# Holding a Greasy, Charged Surface: An Antibody Against a Paenibacillus VOC Family Protein

How does an antibody grip a surface that is oily and charged at once? The site on this target, a VOC family protein from Paenibacillus, poses that problem: exposed hydrophobic side chains sit among acids and bases, so a binder must cover the first without leaving the second unpaired. The binder is an antibody Fv, with heavy-chain and light-chain variable domains each numbered sequentially from their own first residue. Every contact and outcome below is a plausible but untested prediction from a structural model; nothing has been measured.

Target sequence: MLVKGFNHLTINVKNLDKSLDFYTQILGLMIRHKGNKDPYLEWGTAWICLVEQENYSENIERKLGFDHIAFYIEEEYFMDAVKVLQENEVHIVRGPIQRGLGWTINFLDPDGIQLELHTSNLEERMKIWK

Starting design, heavy chain and light chain: VH: QVQLVQSGAEVKKPGESVKVSCKASGYSIALGFIHWVRQAPGQGLEWMGWINASYDETQYNEKFKGRVTITADKSTSTAYMELSSLRSEDTAVYYCARQAGRRDYWGQGTTVTVSS VL: DIQMTQSPSSLSASVGDRVTITCKASQNEFGPLAWYQQKPGKAPKLLISSASTLQSGVPSRFSGSGSGTDFTLTISSLQPEDFATYFCQQRDEYTSTFGQGTKVEIK

The predicted pose of the binder on its target:
């Protein structure tokens, strides 16, 4: 199969207004399409869809399946992003912490979806991995 | 201890332009949106536009029909709002604001007086 | 363009009164709805985000409710420091619109 890369992520959210406040106002994502309760957001080059699902079970347990997704951030903005997360009382899972040549921070969205900001990439990490 | 500090008061004549600065300290303006809001004496709040410096994108209130230009300099963490072809009804206090979810940061306001 | 209409435009109340201010959007838009308090000569202060989320440090006597086109700010027991002008705001990244304001005055 000829796959050209990651296309988009869809996140089920309980309350779209609260999630839009988190993703756009706190994290600074751009809305590219509003839709009917299914907006398309952009974070750098990443395409993220939110879908409101009021009756879905909350993500409060660690289960087999999806754990987290990481996004690239330039190192020069990393500590400013950490400050934004802290000032908005975002639930920090771990970090800021150094991982090889890069820095990471892991945090939760309003529905318990774990996100990560990472200053490095796979190629750089493999250069120093043992 | 995020702060937005705006440039000082200005007195202008009709037809001139004004450029108000908004310097952010305690964080980079490259993260998220800076809004510009004005308030004429005794009046309500009027949204003028925003800039997202990460994308170098702006959105303006149609009321100003190309008279407003919002820019940012990421290296100095400073946003600017320029309003051209000033009229007496543009006399107002101009605010910049960082709206960041549970935290809002507002500049102290810049009084612009337009008089003949 | 979305328009935000507040009711009432002004009201008089006594300390201890329950105060209700409404905000109606001209269209059903999904986007964060905020409430602000403004005192003379000061920048607006955020009270409520996302229609019902109380800002840190804001007293619990303030509450917000509503969805779609109809939103309400309630002050359960008015205090002397609450005499101010209140604004709603639609905080959509494409556009942003404030209501015209509601002035709460001492009776």
């Amino acid at each position: 199969m000829l796959v050209k890369g990651f296309n988009h992520l869809t996140i089920n959210v309980k309350n779209l207004d609260k999630s839009l406040d988190f993703y756009t106002q706190i994290l600074g994502l751009m809305i590219r399409h509003k839709g009917n309760k299914d907006p398309y957001l952009e974070w750098g080059t990443a395409w993220i869809c939110l879908v409101e699902q009021e009756n879905y079970s909350e993500n409060i347990e660690r289960k087999l399946g999806f754990d987290h997704i990481a996004f690239y951030i330039e190192e020069e903005y990393f500590m400013d992003a950490v400050k934004v997360l802290q000032e908005n009382e975002v639930h920090i899972v771990r970090g800021p912490i150094q991982r090889g040549l890069g820095w990471t921070i892991n945090f939760l969205d309003p529905d318990g979806i774990q996100l990560e900001l990472h200053t490095s990439n796979l190629e750089e990490r493999m250069k120093i991995w043992k | 201890q995020v702060q937005l500090v705006q440039s000082g008061a200005e007195v202008k004549k009709p037809g001139e332009s004004v450029k108000v600065s908004c310097k952010a300290s305690g964080y980079s303006i490259a993260l998220g949106f800076i809004h510009w809001v004005r308030q004429a004496p005794g009046q309500g709040l009027e949204w003028m536009g925003w800039i997202n410096a990460s994308y170098d994108e702006t959105q303006y209130n149609e009321k100003f029909k190309g008279r407003v230009t919002i820019t940012a300099d990421k290296s100095t963490s400073t946003a600017y709002m320029e309003l051209s072809s000033l009229r007496s009804e543009d006399t107002a206090v101009y605010y910049c604001a960082r709206q960041a979810g549970r935290r809002d940061y507002w500049g102290q306001g810049t009084t612009v007086t337009v008089s003949s | 363009d979305i328009q935000m209409t507040q009711s009432p435009s002004s009201l008089s109340a006594s300390v201890g009164d329950r105060v209700t201010i409404t905000c109606k959007a001209s269209q059903n838009e999904f986007g964060p709805l905020a409430w602000y308090q403004q005192k003379p000569g000061k920048a607006p202060k955020l009270l409520i985000s996302s229609a019902s989320t109380l800002q840190s440090g804001v007293p619990s006597r303030f509450s917000g409710s509503g969805s779609g086109t109809d939103f309400t700010l309630t002050i359960s027991s008015l205090q002397p420091e609450d005499f101010a002008t209140y604004f709603c705001q639609q905080r959509d990244e494409y556009t942003s619109t404030f209501g015209q304001g509601t002035k709460v005055e001492i009776k």

On the target, Leu16, Leu20, Phe22, Ile26, Met30 and Ile31 supply oily surface. Asp17, Asp21, Asp80 and Glu87 carry negative charge, and Lys18, Arg32 and Lys34 positive charge. The starting design is the first reference, and a variant replaces the reference only when it is predicted to be better.

## Trial 1: light-chain S49L + S52N + D92I

These swaps fall in the light-chain framework, second CDR loop and third CDR loop. The binder with S49L + S52N + D92I is predicted to underperform the reference by a wide margin, so the reference stays. There, light-chain Asp92 forms a salt bridge with target Lys34, while Ser49 and Ser52 only graze target Asp21 and Lys18. The new side chains have no reliable placement in the model. Isoleucine has no charge to offer Lys34, which may contribute, but the three swaps cannot be separated.

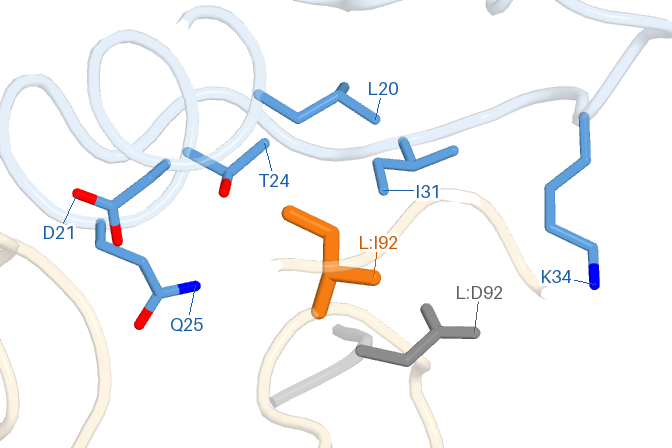
Light-chain D92I, with the old side chain in gray, the new one in orange and target residues, including Lys34 and Ile31, in blue. These views use one predicted model apiece and draw its polar contacts as dashes; the discussion ignores those that don't recur across predictions.

## Trial 2: heavy-chain L31M + W50M, light-chain R91H

The complex between the target and the L31M + W50M + R91H variant is predicted to bind less tightly than the reference, which is kept. In the reference, heavy-chain Leu31, in the first CDR loop, rests against target Asp80, and heavy-chain Trp50, in the second, covers target Met30. Light-chain Arg91, in the third, makes a backbone hydrogen bond to target Gln25. The replacements cannot be placed with confidence. Methionine lacks tryptophan's broad aromatic surface, a possible factor at position 50, though no single swap can be blamed.

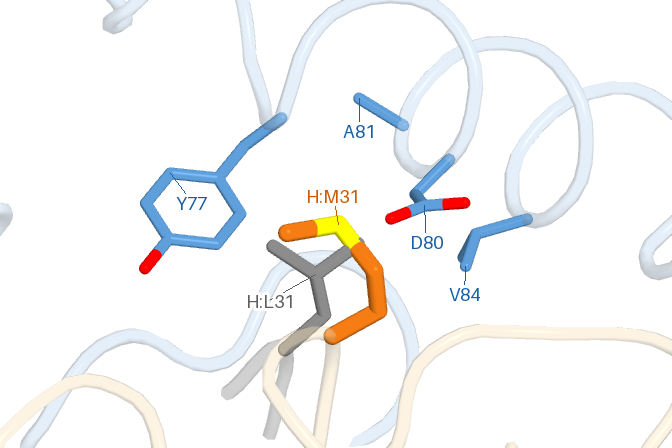
Heavy-chain L31M beside target Tyr77 and Asp80.

## Trial 3: heavy-chain S28F + Y55K

The S28F + Y55K variant looks, by prediction, like a much worse binder than the reference, which carries on unchanged. Heavy-chain Ser28, in the first CDR loop, lightly touches target Tyr77 and Asp80. Heavy-chain Tyr55, in the second, does more: it lies against target Met30, and its side chain hydrogen-bonds to the backbone of target Glu42 and Gly44. The new contacts are unresolved. Lysine has no aromatic ring to set against Met30, which may matter, but Phe28 arrives at the same time.

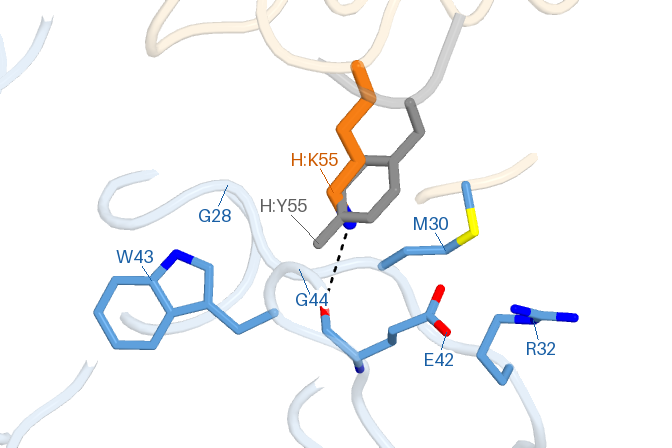
Heavy-chain Y55K near target Met30, Glu42 and Gly44.

## Trial 4: light-chain P32S

The binder with P32S is predicted to underperform the reference, and the swap is dropped. Light-chain Pro32, in the first CDR loop, sits against target Leu20 and Asp21; the model does not settle where the serine goes. Since this swap is alone, the predicted loss belongs to it. Serine is smaller and more polar, so it may offer Leu20 less cover.

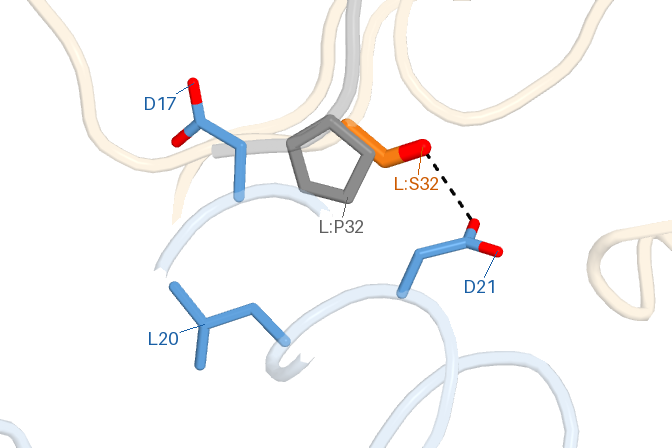
Light-chain P32S beside target Asp17, Leu20 and Asp21.

## Trial 5: heavy-chain A100Q, light-chain E29W

The complex between the target and the A100Q + E29W variant is predicted to bind far less tightly than the reference, which remains in place. Heavy-chain Ala100, in the third CDR loop, makes a backbone hydrogen bond to target Asn88. Light-chain Glu29, in the first, forms a salt bridge with target Lys34. Neither new side chain has a dependable position. Tryptophan cannot replace glutamate's negative charge, a plausible part of the loss, but the share due to each swap is unknown.

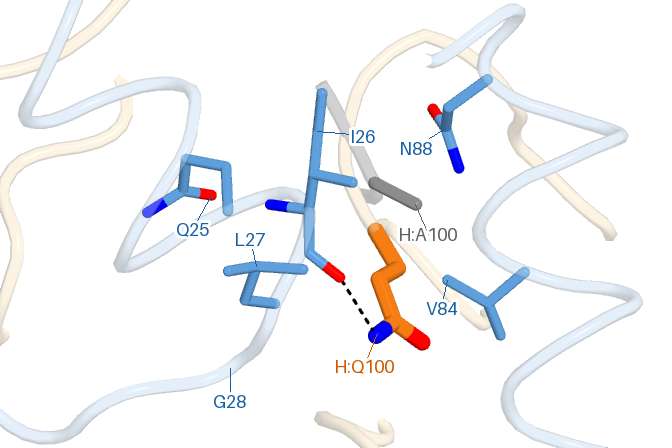
Heavy-chain A100Q near target Gln25, Ile26 and Asn88.

## Trial 6: heavy-chain Y55L, light-chain F30H

The Y55L + F30H variant looks, by prediction, like a much worse binder than the reference, and neither swap is kept. Heavy-chain Tyr55 has the same Met30 contact and backbone hydrogen bonds as before. Light-chain Phe30, in the first CDR loop, lies across target Leu16, Leu20, Lys34 and Pro39. Contacts after the swaps are too uncertain to read. Leucine is oily but cannot make tyrosine's side-chain hydrogen bonds, which may explain some of the damage; histidine at position 30 may add to it.

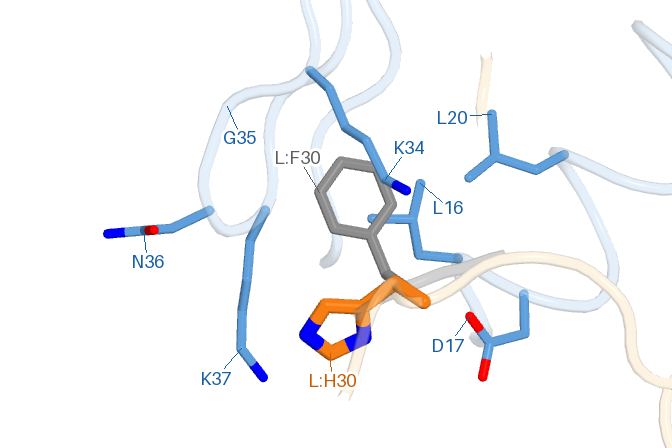
Light-chain F30H near target Leu16, Leu20 and Lys34.

## Trial 7: heavy-chain Q99L, light-chain P32W

The binder with Q99L + P32W is predicted to match the reference, so it does not replace it. Heavy-chain position 99, in the third CDR loop, makes only slight contact with target Gln25 before and after. Light-chain Trp32 leaves target Leu20 and Asp21 and settles on Thr24, Gln25 and Ile31. Elsewhere, heavy-chain Ser28 gains contacts with target Tyr77 and Asp80, while light-chain Phe30 loses Pro39 and Glu93 loses Thr24. The gains and losses may simply cancel.

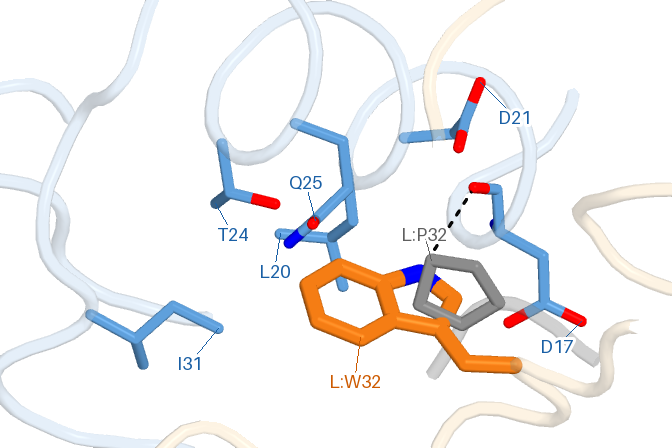
Light-chain P32W among target Leu20, Asp21, Thr24, Gln25 and Ile31.

## Trial 8: heavy-chain Y55R

The complex between the target and the Y55R variant is predicted to bind far less tightly than the reference, which holds. Again heavy-chain Tyr55 gives up its place against target Met30 and its bonds to the backbone of Glu42 and Gly44, and the arginine has no trustworthy pose. Here nothing else changes, so the loss belongs to position 55. Tyrosine joins an aromatic ring to a hydroxyl, a pairing that lysine, leucine and arginine all lack.

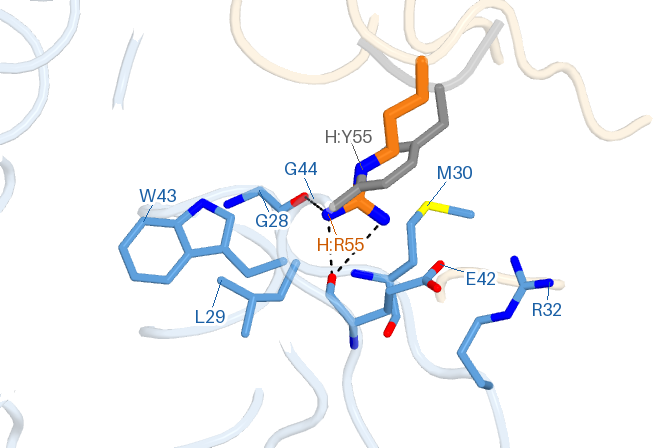
Heavy-chain Y55R near target Met30, Arg32, Glu42 and Gly44.

## Trial 9: light-chain Y94H

The Y94H variant looks, by prediction, like neither a better nor a worse binder than the reference, so the tyrosine stays. Light-chain Tyr94, in the third CDR loop, touches target Ile31 and Lys34, and its side chain hydrogen-bonds to the backbone of Ile31 and Arg32. Histidine keeps only a faint contact with Ile31. The contacts do not explain why losing so much costs so little.

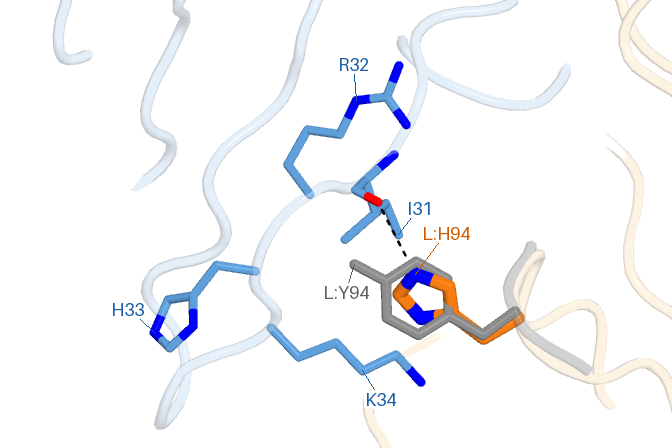
Light-chain Y94H beside target Ile31, Arg32 and Lys34.

## Trial 10: light-chain E93Q

The binder with E93Q is predicted to outbind the reference, and it becomes the new reference. Light-chain Glu93, in the third CDR loop, rests against target Thr24 and Ile31. Glutamine instead touches Met30 and Ile31, and its side chain hydrogen-bonds to the backbone of Leu29 and Ile31. Neighboring Tyr94 loses its bond to the Arg32 backbone. A neutral amide may suit this stretch of backbone better than a full negative charge.

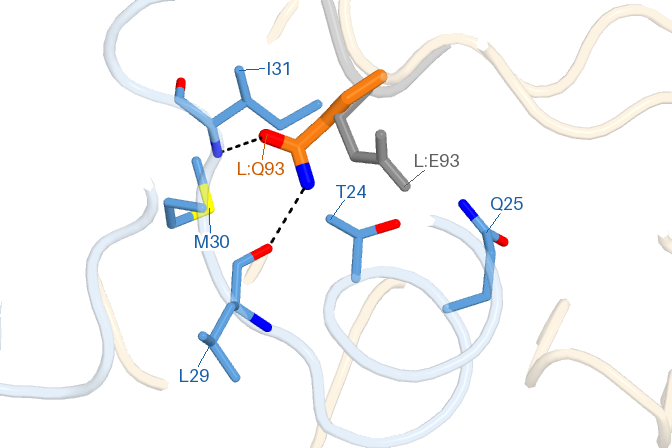
Light-chain E93Q near target Leu29, Met30 and Ile31.

## Trial 11: heavy-chain Q99Y + G101I + R102K

The complex between the target and the Q99Y + G101I + R102K variant is predicted to bind more tightly than the reference, so all three swaps, in the third heavy-chain CDR loop, are carried forward. Tyr99 now lies against target Gln25, which glutamine only brushed. Gly101 made slight contacts; Ile101 covers target Asp21, Phe22 and Ile26 and adds a backbone hydrogen bond to Asn88. Lys102 keeps Arg102's backbone bond to Asn88 and touches Glu89, though the arginine's salt bridge there is gone. Isoleucine's oily side chain probably suits Phe22 and Ile26, but the gain belongs to the set.

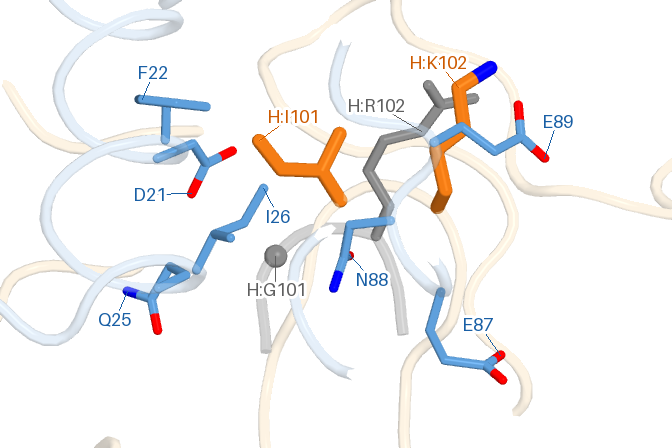
Heavy-chain G101I and R102K near target Phe22, Ile26, Asn88 and Glu89.

## Trial 12: heavy-chain N52H, light-chain Y94D

The N52H + Y94D variant looks, by prediction, like a better binder than the reference, and it takes over that role. Heavy-chain His52, in the second CDR loop, keeps asparagine's contacts: a side-chain hydrogen bond to the backbone of target Gly28, and touch with Met30. Light-chain Asp94 trades tyrosine's contacts with target Ile31 and Lys34 for a salt bridge with Lys34. Light-chain Gly31 loses its backbone bond to target Asp17. The new pairing of opposite charges may help, though the swaps are not tested apart.

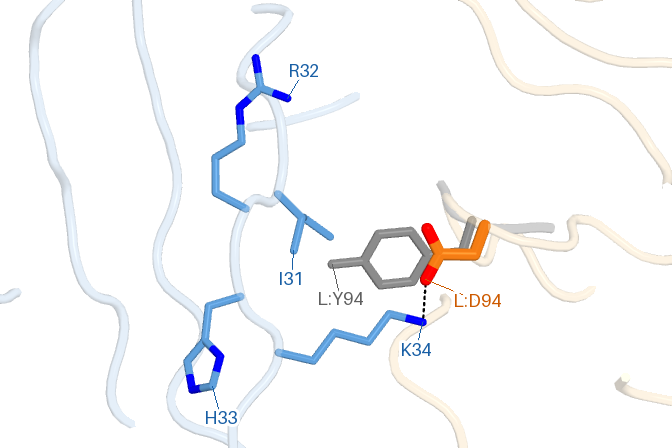
Light-chain Y94D facing target Lys34, with Ile31 and Arg32 nearby.

## Trial 13: heavy-chain S54F, light-chain F30L + P32S

The binder with S54F + F30L + P32S is predicted to match the reference, which stays. Heavy-chain Phe54, in the second CDR loop, meets target Gly44, where serine had no steady contact. Light-chain Leu30 keeps target Leu20, Lys34 and Pro39 but gives up Leu16. Light-chain Ser32 exchanges contacts with Asp17, Leu20 and Asp21 for a hydrogen bond to Asp21, and light-chain Arg91 loses its salt bridge with that same aspartate. Small gains may be offsetting small losses.

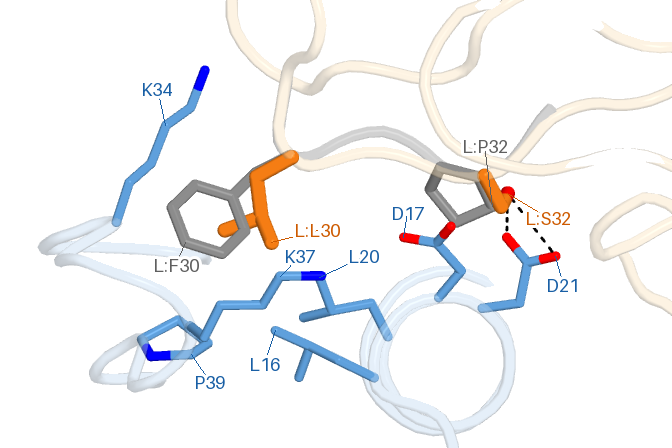
Light-chain F30L and P32S near target Leu16, Leu20, Asp21 and Lys34.

## Trial 14: heavy-chain A100G, light-chain P32S

The complex between the target and the A100G + P32S variant is predicted to bind as tightly as the reference, so neither swap is adopted. Heavy-chain position 100 still only skims target Gln25 and Asn88, while neighboring Arg103 gains a backbone hydrogen bond to Asn88. Light-chain Ser32 gives up target Asp17 and Leu20 but hydrogen-bonds to Asp21, which may compensate. P32S alone looked harmful in Trial 4, but here both its partner and the background differ.

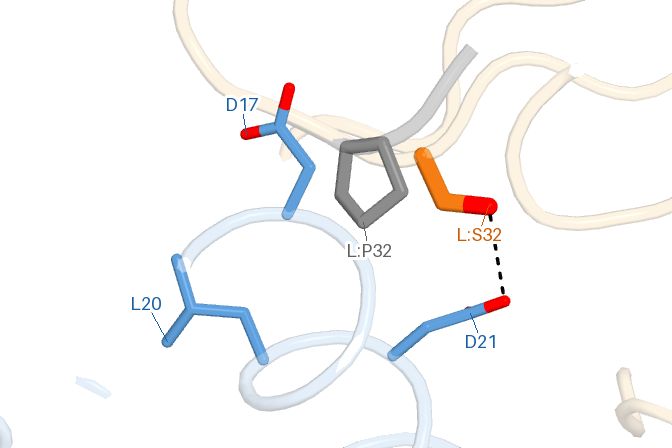
Light-chain P32S beside target Asp17, Leu20 and Asp21.

## The final design

The overall best is the Trial 12 variant, which carries E93Q, Q99Y + G101I + R102K and N52H + Y94D. It is predicted to be far better than the starting design, with a confidently modelled interface.

Final design, heavy chain and light chain: VH: QVQLVQSGAEVKKPGESVKVSCKASGYSIALGFIHWVRQAPGQGLEWMGWIHASYDETQYNEKFKGRVTITADKSTSTAYMELSSLRSEDTAVYYCARYAIKRDYWGQGTTVTVSS VL: DIQMTQSPSSLSASVGDRVTITCKASQNEFGPLAWYQQKPGKAPKLLISSASTLQSGVPSRFSGSGSGTDFTLTISSLQPEDFATYFCQQRDQDTSTFGQGTKVEIK

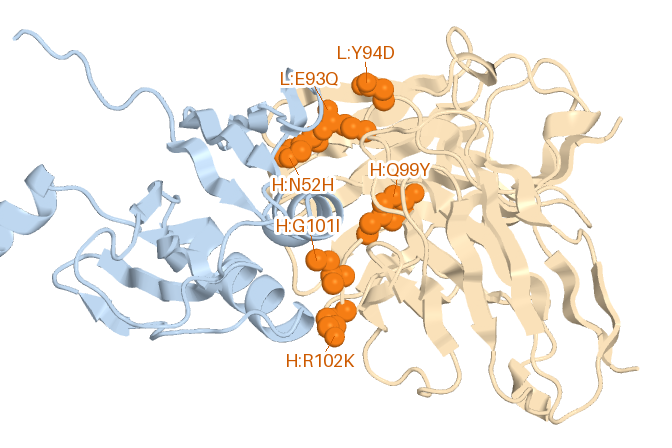
The whole final complex, with the target in pale blue, the binder in pale orange and the side chains that differ from the start as orange spheres.

## What this target wants from a binder

The predictions favor an aromatic heavy-chain surface over target Met30. Tyr55 is the firmest case: lysine, leucine and arginine all accompany large predicted losses, and arginine does so alone. Trp50 probably belongs to the same surface, though it was tested only in company.

In the third heavy-chain CDR loop, the predictions favor an oily residue at 101, facing target Phe22 and Ile26, with Tyr99 and Lys102 alongside; their separate shares are unknown.

On the light chain, Gln93 is the clearest gain, a neutral side chain that can hydrogen-bond to the target's backbone. Target Lys34 appears to call for negative charge. Asp92 and Asp94 both pair with it in the final model, and removing Asp92 or Glu29 coincided with large predicted losses, always alongside other swaps. Position 94 itself is forgiving, since histidine alone changed little. Position 30 seems to prefer an oily side chain: leucine appeared in a neutral set, histidine in a losing one. Position 32 remains open, because serine's predicted cost depended on its context.

What to avoid, then, is replacing Tyr55, and, more tentatively, stripping negative charge from around Lys34.